# Designing a minibinder against tRNA-dihydrouridine synthase from Bacillota

Target sequence: MKTYFEKGYIPERPTLQDMVEVMLRHARMMVQYKGEFTGIHEMRKHVAWYTGGYPNSSKLRDEVNHVESMEELEQLLRSWQRHQ

Starting minibinder: NNSLKSLSKEEEKIYAIFKILERFIEALESILEKRKQLKDEKDKKILKKKLEMLEESIGFAMKMLKNGLLSAENAIKMAESFKELIKELYELLQ

Here is the predicted structure of the unmutated complex.
Amino acid sequence: MKTYFEKGYIPERPTLQDMVEVMLRHARMMVQYKGEFTGIHEMRKHVAWYTGGYPNSSKLRDEVNHVESMEELEQLLRSWQRHQ
Amino acid sequence: NNSLKSLSKEEEKIYAIFKILERFIEALESILEKRKQLKDEKDKKILKKKLEMLEESIGFAMKMLKNGLLSAENAIKMAESFKELIKELYELLQ
């Protein structure tokens, strides 16, 4: 729709995909700062903070508390993204 | 920002947190400038990588706040985490 591009345009609204990619980058940052064990455990809370405004996120918040590695976190977040 | 003329209490908190995040971005710019004083190239690379990752995360949080996707309560918690990571960057300058 051309009208929304010319007036009232909000080009910066993040998509679900954007949020998942940012959470994964944030997790890699936490690993870089604090190592995989500490970084991934702390990321559990950050996922809750990132997704608190999304429907169907309470199951994700429960499941993330069992994630122990960067690979597990990525698989969980991408699965959640696919089922939205 | 014309939204300041008539803000609810929640909107005032969101605006205040947004300004805090802007100050964090300014702190990162200052850290990047001071990075030039480091002598070890490995330390320069580590600092820059960590700084860029943190800047992107802060920028995304600001975007979420702007779009109403992040509550004030959760934004405050993220800001506290960002502040701790900024402190770690300052320690790398030591």
């Amino acid at each position: 729709m051309k009208t929304y591009f010319e007036k009232g345009y909000i080009p910066e609204r993040p998509t679900l995909q954007d949020m998942v990619e940012v959470m994964l980058r944030h997790a890699r940052m936490m690993v870089q700062y604090k190592g995989e064990f500490t970084g991934i455990h702390e990321m559990r809370k950050h996922v809750a903070w990132y997704t608190g405004g999304y429907p169907n996120s309470s199951k994700l918040r429960d499941e993330v508390n069992h994630v122990e590695s960067m690979e597990e976190l990525e698989q969980l977040l991408r699965s959640w993204q696919r089922h939205q | 920002n014309n939204s300041l003329k008539s803000l609810s209490k929640e909107e005032e908190k969101i605006y205040a947190i947004f300004k805090i995040l802007e100050r964090f971005i300014e702190a990162l710019e200052s850290i990047l400038e001071k990075r030039k004083q480091l002598k070890d190239e490995k330390d320069k690379k580590i600092l820059k990588k960590k700084l860029e990752m943190l800047e992107e995360s802060i920028g995304f949080a600001m975007k979420m706040l702007k779009n109403g996707l992040l509550s004030a309560e959760n934004a405050i918690k993220m800001a506290e985490s960002f502040k701790e990571l900024i402190k770690e960057l300052y320690e790398l300058l030591q």

Every structure and outcome here came from computational prediction, and no binding was measured.

## 1. M53F

M53F was predicted to bind worse. Met53, on binder helix 2, had lain against the target's Arg28, Met29 and Gln32. The ring settled against His26 and Met29 instead, and the binder shifted, costing its Lys49 and Lys50 their packing on Gln32. The starting sequence remained the working design.

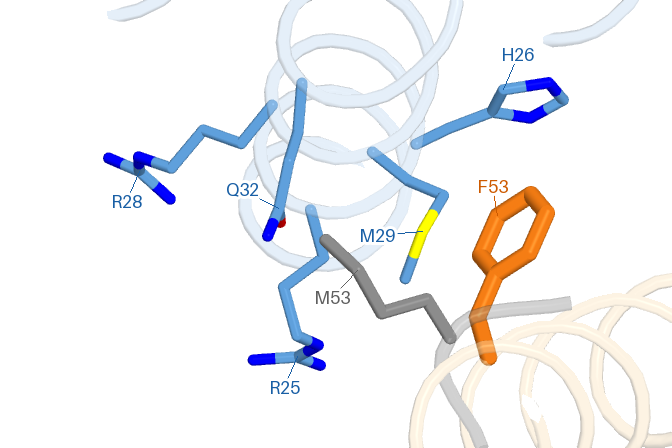
M53F near target His26, Arg28, Met29 and Gln32, with the old side chain gray, the new one orange and target residues blue. Here and below, any dashes link polar atoms that lie close in one sampled model; only those that persist from model to model count as bonds in the text.

## 2. S81K

Predicted binding was far worse with S81K. Ser81, on binder helix 3, had hydrogen-bonded to target His46, and with lysine no reliable pose emerged. A long, charged side chain probably could not fit there.

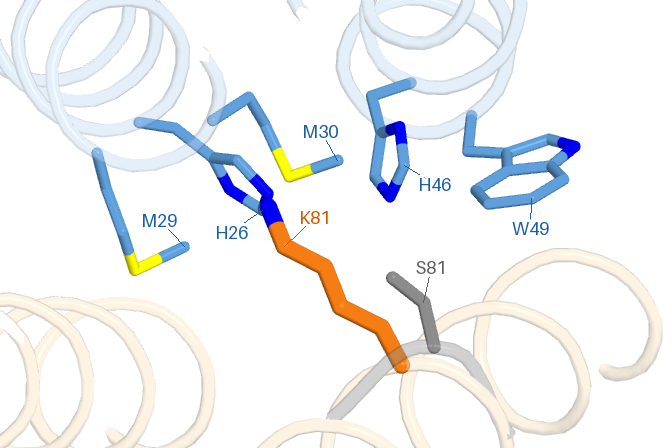
S81K superimposed on the earlier pose, near target His46 and Trp49.

## 3. M53V + L85E

M53V + L85E was predicted to bind better and became the working design. As the pose shifted, Val53 packed against target His26 and Met29, the same partners phenylalanine had found, but with less bulk. On helix 3, Leu85 had touched target Met29 and Tyr33, whereas Glu85 hydrogen-bonded to His26. Either edit could have supplied the gain.

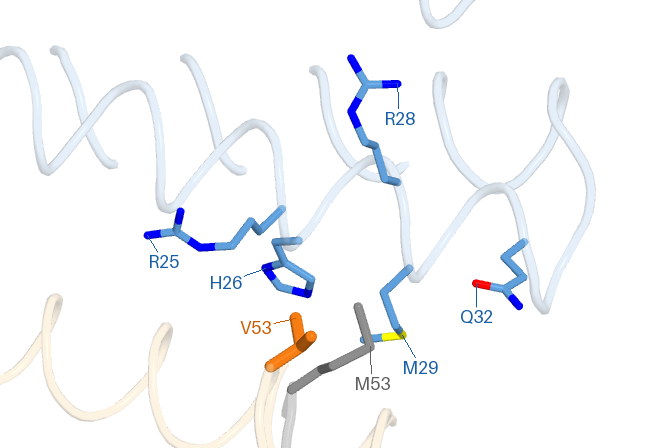
M53V beside target His26, Arg28, Met29 and Gln32.

## 4. N74I

N74I was predicted to bind far worse. Asn74, on binder helix 3, had rested against target Trp49, and isoleucine left no dependable pose. A branched hydrocarbon might seem a natural partner for tryptophan, and the contacts did not explain the loss.

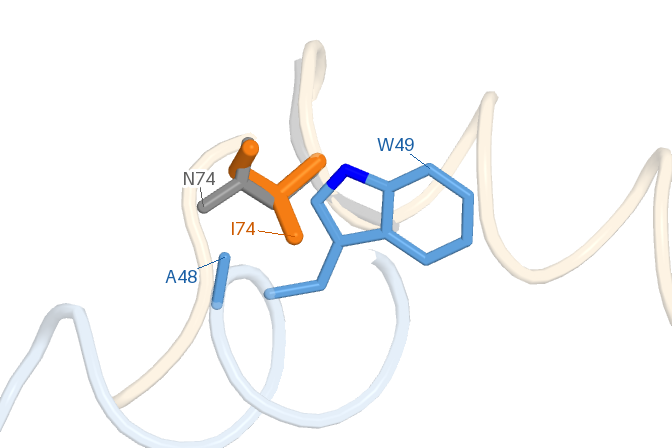
N74I overlaid on the earlier pose, beside target Ala48 and Trp49.

## 5. V53M + N67H

The prediction for V53M + N67H was worse binding. Met53 kept valine's partners and added target Arg25. At the end of helix 2, Asn67 had hydrogen-bonded to the backbone of target Glu12; histidine bonded to that of Pro11 and spread along the loop. Elsewhere, binder Met64 left target Met19 and binder Phe82 left His46, perhaps outweighing those additions.

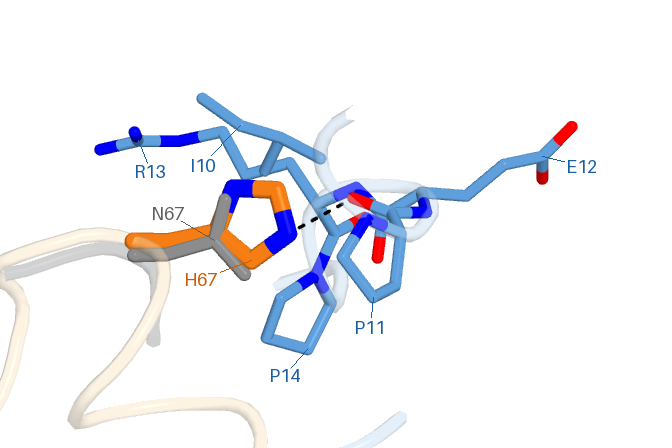
N67H along the target loop from Ile10 to Pro14.

## 6. K50Y

With K50Y the binder was predicted to bind better, and the edit was carried forward. Lys50, on helix 2, had touched target Met29 and Tyr33. Tyrosine kept both and reached Met30, while binder Leu54 and Phe82 gained packing on His26. A broad side chain plausibly covered this hydrophobic patch better than lysine did.

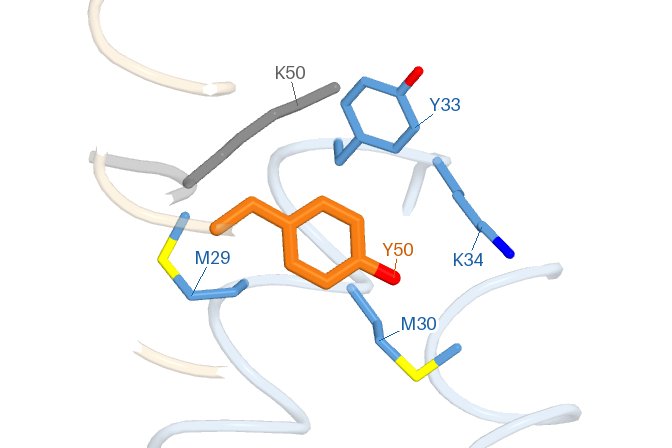
K50Y against target Met29, Met30 and Tyr33.

## 7. M64E + E85L

M64E + E85L was predicted to bind far worse, with no trustworthy pose. Binder Met64 had packed against target Met19 and Tyr50, and Glu85 had bonded to His26 and touched Met30. Placing a charge in methionine's greasy site was a likely cost, although the lost hydrogen bond may also have mattered.

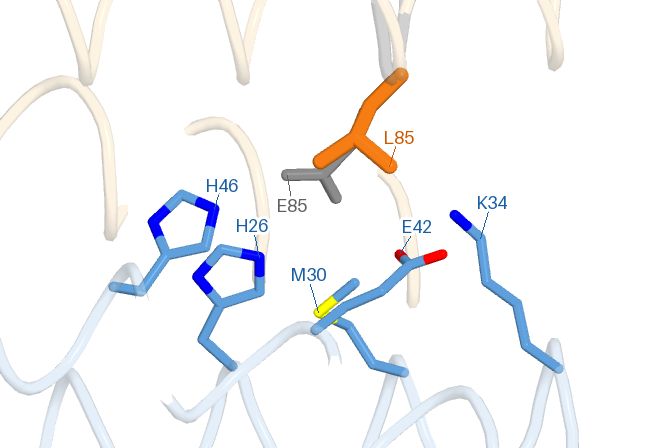
E85L laid onto the earlier pose, near target His26, Met30 and Lys34.

## 8. K77N + F82Y

Predicted binding stayed about the same with K77N + F82Y, both on helix 3. Asn77 touched target Trp49 as lysine had, and Tyr82 kept phenylalanine's contact with His46 but lost His26. The working design was unchanged.

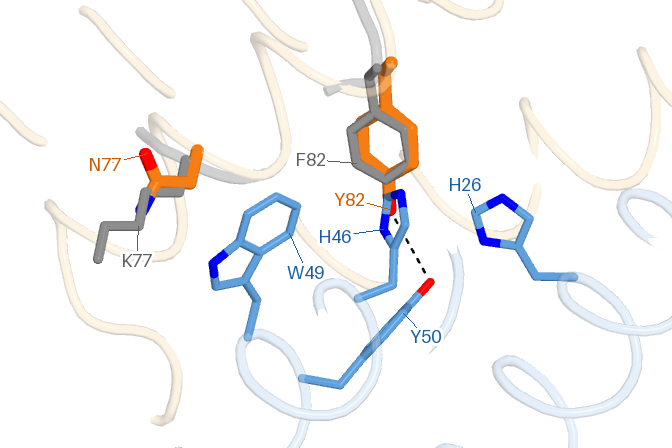
K77N and F82Y near target His26, His46, Trp49 and Tyr50.

## 9. G59I

G59I made little difference to predicted binding and was not kept. Gly59, on helix 2, had no stable partner, while isoleucine reached target Ile10 and binder Lys63 formed a salt bridge with Glu12. Lost packing on target Val22, Arg25 and His26 may have offset these gains.

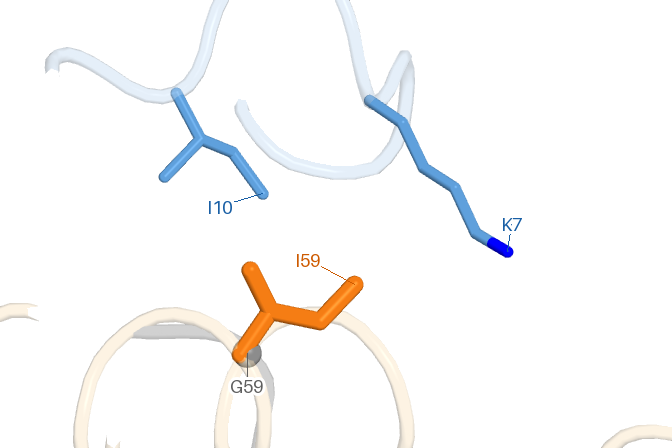
G59I near target Lys7 and Ile10.

## 10. L54T + N67D

L54T + N67D was predicted to bind worse. On helix 2, the shorter threonine lost leucine's packing against target His26. Asp67 exchanged asparagine's hydrogen bond to the Glu12 backbone for a salt bridge with target Arg13, which apparently did not make up for the losses.

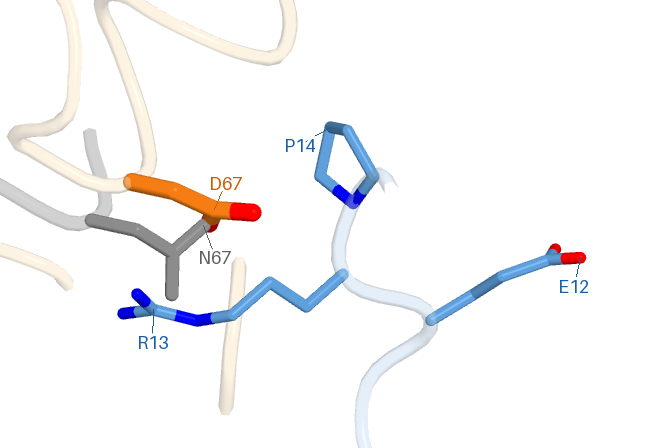
N67D beside target Glu12, Arg13 and Pro14.

## 11. S57L + M78W

Worse binding was also predicted for S57L + M78W. Ser57, on helix 2, had only grazed the target, and leucine packed on His26. Trp78, on helix 3, kept methionine's partners, target Trp49 and Tyr50. However, binder Leu54 lost His26 and Ser81 lost its bond to His46, suggesting that the added bulk disturbed the fit.

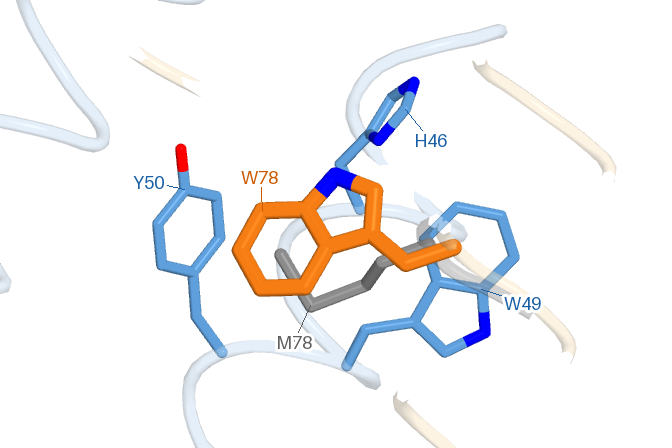
M78W near target His46, Trp49 and Tyr50.

## 12. K49E + M78V

K49E + M78V was predicted to bind worse. Glu49, on helix 2, touched target Met29 just as lysine had. Val78 kept target Trp49 but no longer reached Tyr50, and binder Met64 and Asn74 lost Met19 and Trp49, respectively. Valine may have been too short, though the charge reversal could have contributed.

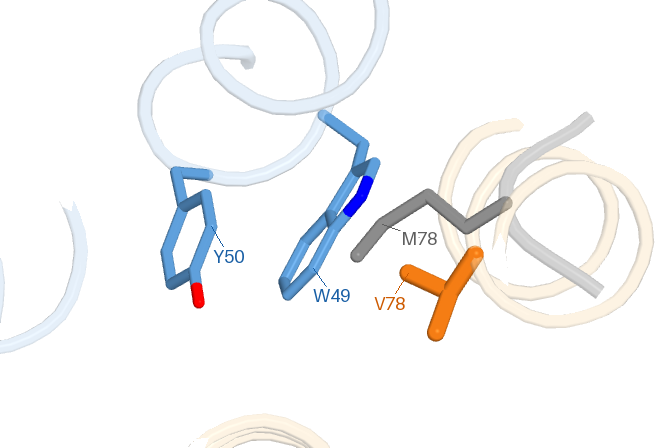
M78V beside target Trp49 and Tyr50.

## 13. S81T + E88Q

S81T + E88Q left predicted binding essentially level and was set aside. Thr81 packed against target His46 and Trp49 without serine's hydrogen bond, and neutral Gln88, farther along helix 3, lost glutamate's salt bridge to target Lys34. Neither interaction seemed indispensable, though new hydrogen bonds from binder Ser57 and Asn67 may have compensated.

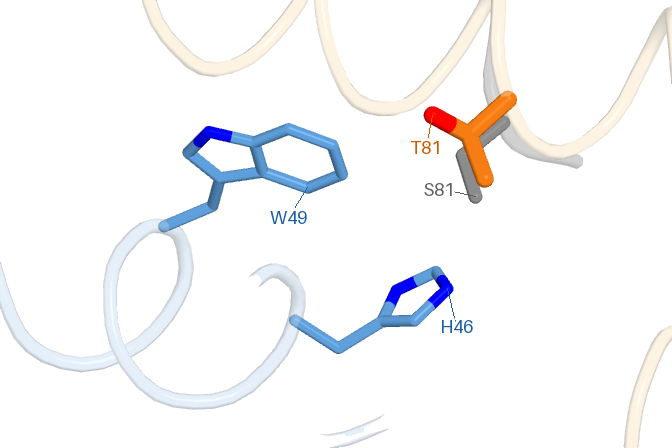
S81T beside target His46 and Trp49.

## 14. Y50R + L92D

Y50R + L92D was predicted to bind about as well as the working design, which stayed in place. Binder Arg50 kept target Tyr33 but lost Met29 and Met30, and Asp92 gave up leucine's contact with Tyr33. Binder Ser57 gained hydrogen bonds, but the contacts did not fully explain why arginine held up where lysine had been less favorable.

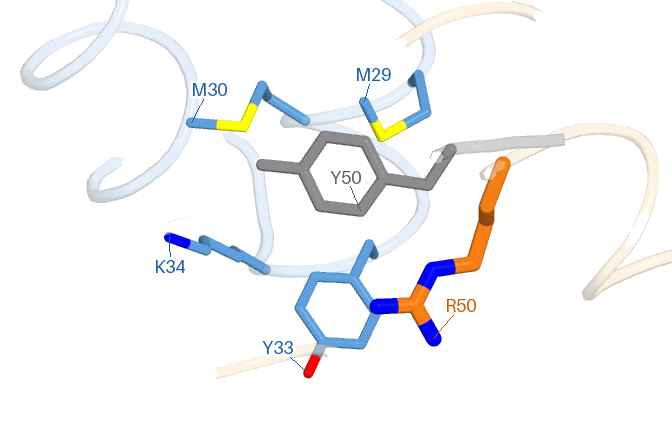
Y50R near target Met29, Met30 and Tyr33.

## 15. I46T

I46T brought no clear change in predicted binding and was not adopted. Threonine, on helix 2, kept isoleucine's packing on target Tyr33 and added Gln32, suggesting that this position did not need a purely hydrophobic side chain.

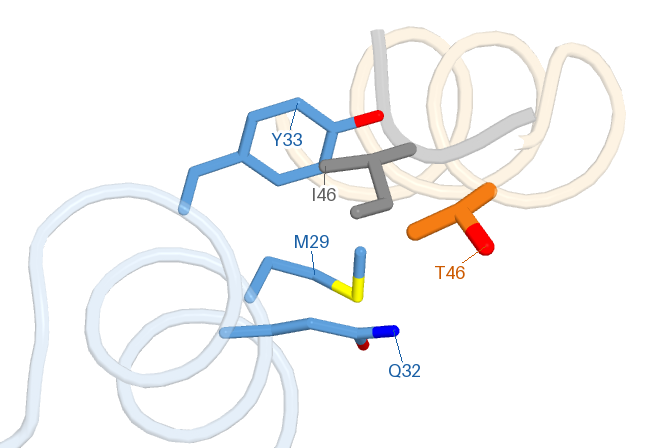
I46T beside target Gln32 and Tyr33.

## 16. Y50F

Y50F was predicted to bind much as before. Phenylalanine packed on the same target residues, Met29, Met30 and Tyr33, so the hydroxyl appeared to add little. The working design kept its tyrosine.

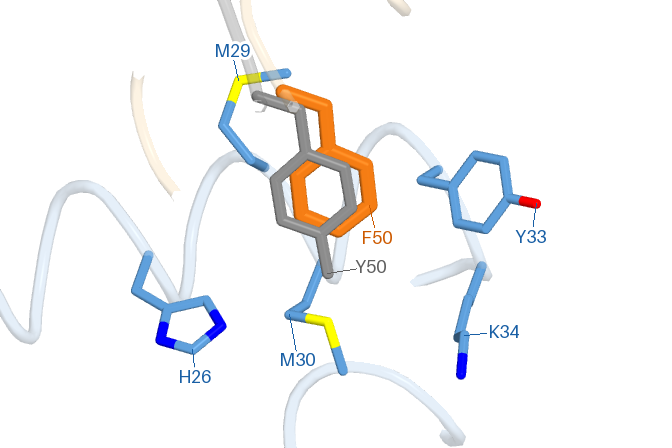
Y50F against target Met29, Met30 and Tyr33.

## 17. L47N + K77Y

Predicted binding was again about equal with L47N + K77Y, and neither edit was kept. Asn47, on helix 2, only brushed target Tyr33, where leucine had packed. Tyr77 met target Lys45 instead of Trp49. The pose shifted and binder Ala61 and Leu70 took up contact with Trp49, possibly balancing the losses.

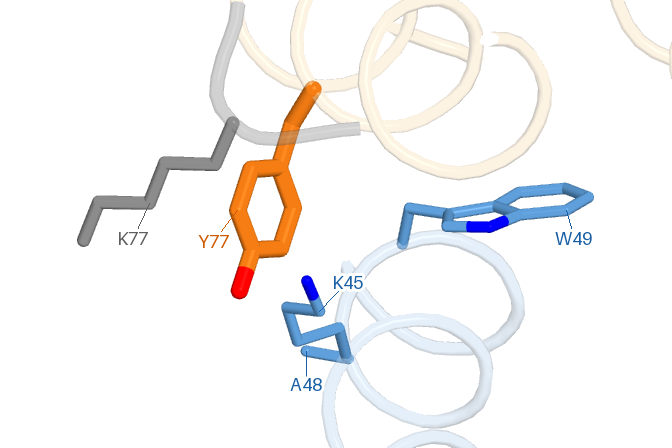
K77Y near target Lys45, Ala48 and Trp49.

## 18. M64W + N67D

M64W + N67D was predicted to bind worse. Trp64 kept target Met19 but lost Tyr50. Asp67 lost asparagine's bond to the Glu12 backbone, hardly touched Pro14 and this time formed no salt bridge. Binder Phe60 and Leu69 also lost Met19 and Pro14, respectively, as though this end of the interface had loosened.

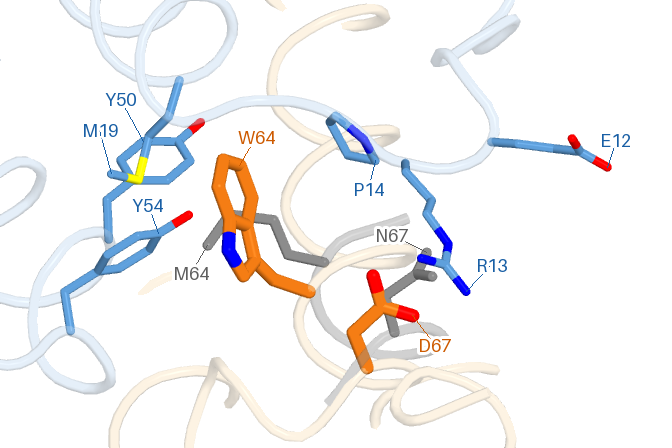
M64W and N67D near target Glu12, Arg13, Pro14, Met19 and Tyr50.

## 19. I46S + E56R

I46S + E56R was predicted to bind better and became the working design. Where isoleucine had packed on target Tyr33, Ser46 hydrogen-bonded to both Gln32 and Tyr33. On the same helix, Arg56 made no lasting contact, surrendering glutamate's packing on target Val22 and its salt bridge to Arg25. Binder Ser57 gained a backbone hydrogen bond to target Tyr50. The new bonds offered a plausible explanation, but neither edit was tested alone.

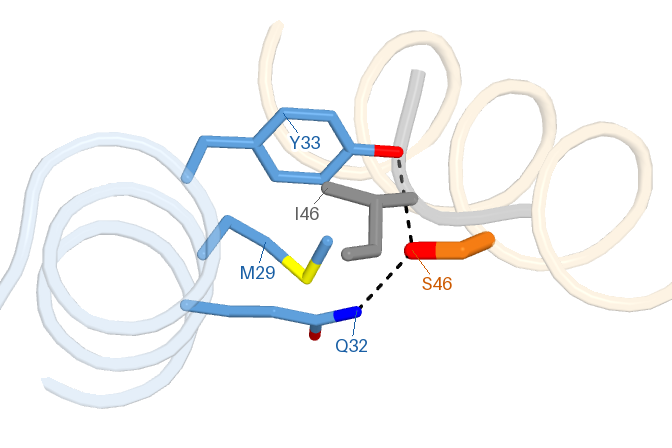
I46S beside target Met29, Gln32 and Tyr33.

## The final design and what the target wants

The best design carried I46S + K50Y + M53V + E56R + L85E and was predicted to bind far better than the starting sequence, with a confidently modelled interface.

Final minibinder: NNSLKSLSKEEEKIYAIFKILERFIEALESILEKRKQLKDEKDKKSLKKYLEVLERSIGFAMKMLKNGLLSAENAIKMAESFKEEIKELYELLQ

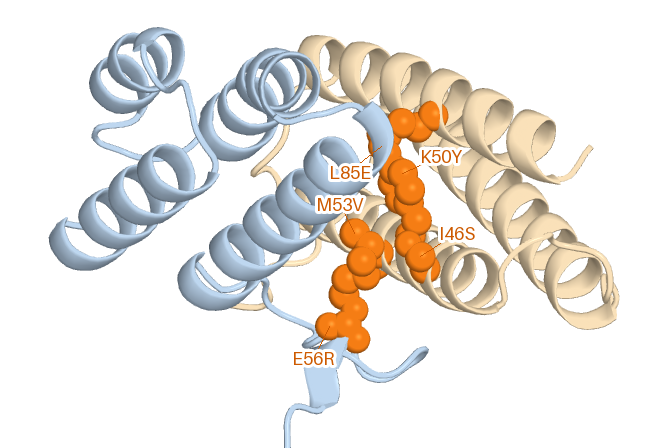
The final complex, with the target pale blue, the binder pale orange and the side chains changed from the start as orange spheres.

The predictions favored a hydrophobic face on binder helices 2 and 3. Phe60 and Met64 covered target Met19 and Tyr50, Met78 lay against target Trp49 and Tyr50, and Leu54 and Phe82 met His26. Position 50 did well with an aromatic ring against target Met29 and Tyr33, although arginine was tolerated in a paired edit. Position 53 did best with compact valine, introduced alongside Glu85.

The favored polar residues were Ser46 by target Gln32 and Tyr33, Asn67 by the Pro14 loop, Asn74 by Trp49, a small serine or threonine at 81 by His46, and Glu85 bonded to His26. Salt bridges from binder positions 56 and 88 appeared dispensable, and position 77 accepted varied side chains.

The clearest things to avoid were lysine at 81, isoleucine at 74, phenylalanine at 53, and glutamate at 64 combined with leucine at 85. Every design that replaced Met64, Asn67 or Met78 was also predicted to bind worse, though always with a second edit present, so the predictions favored leaving those residues alone.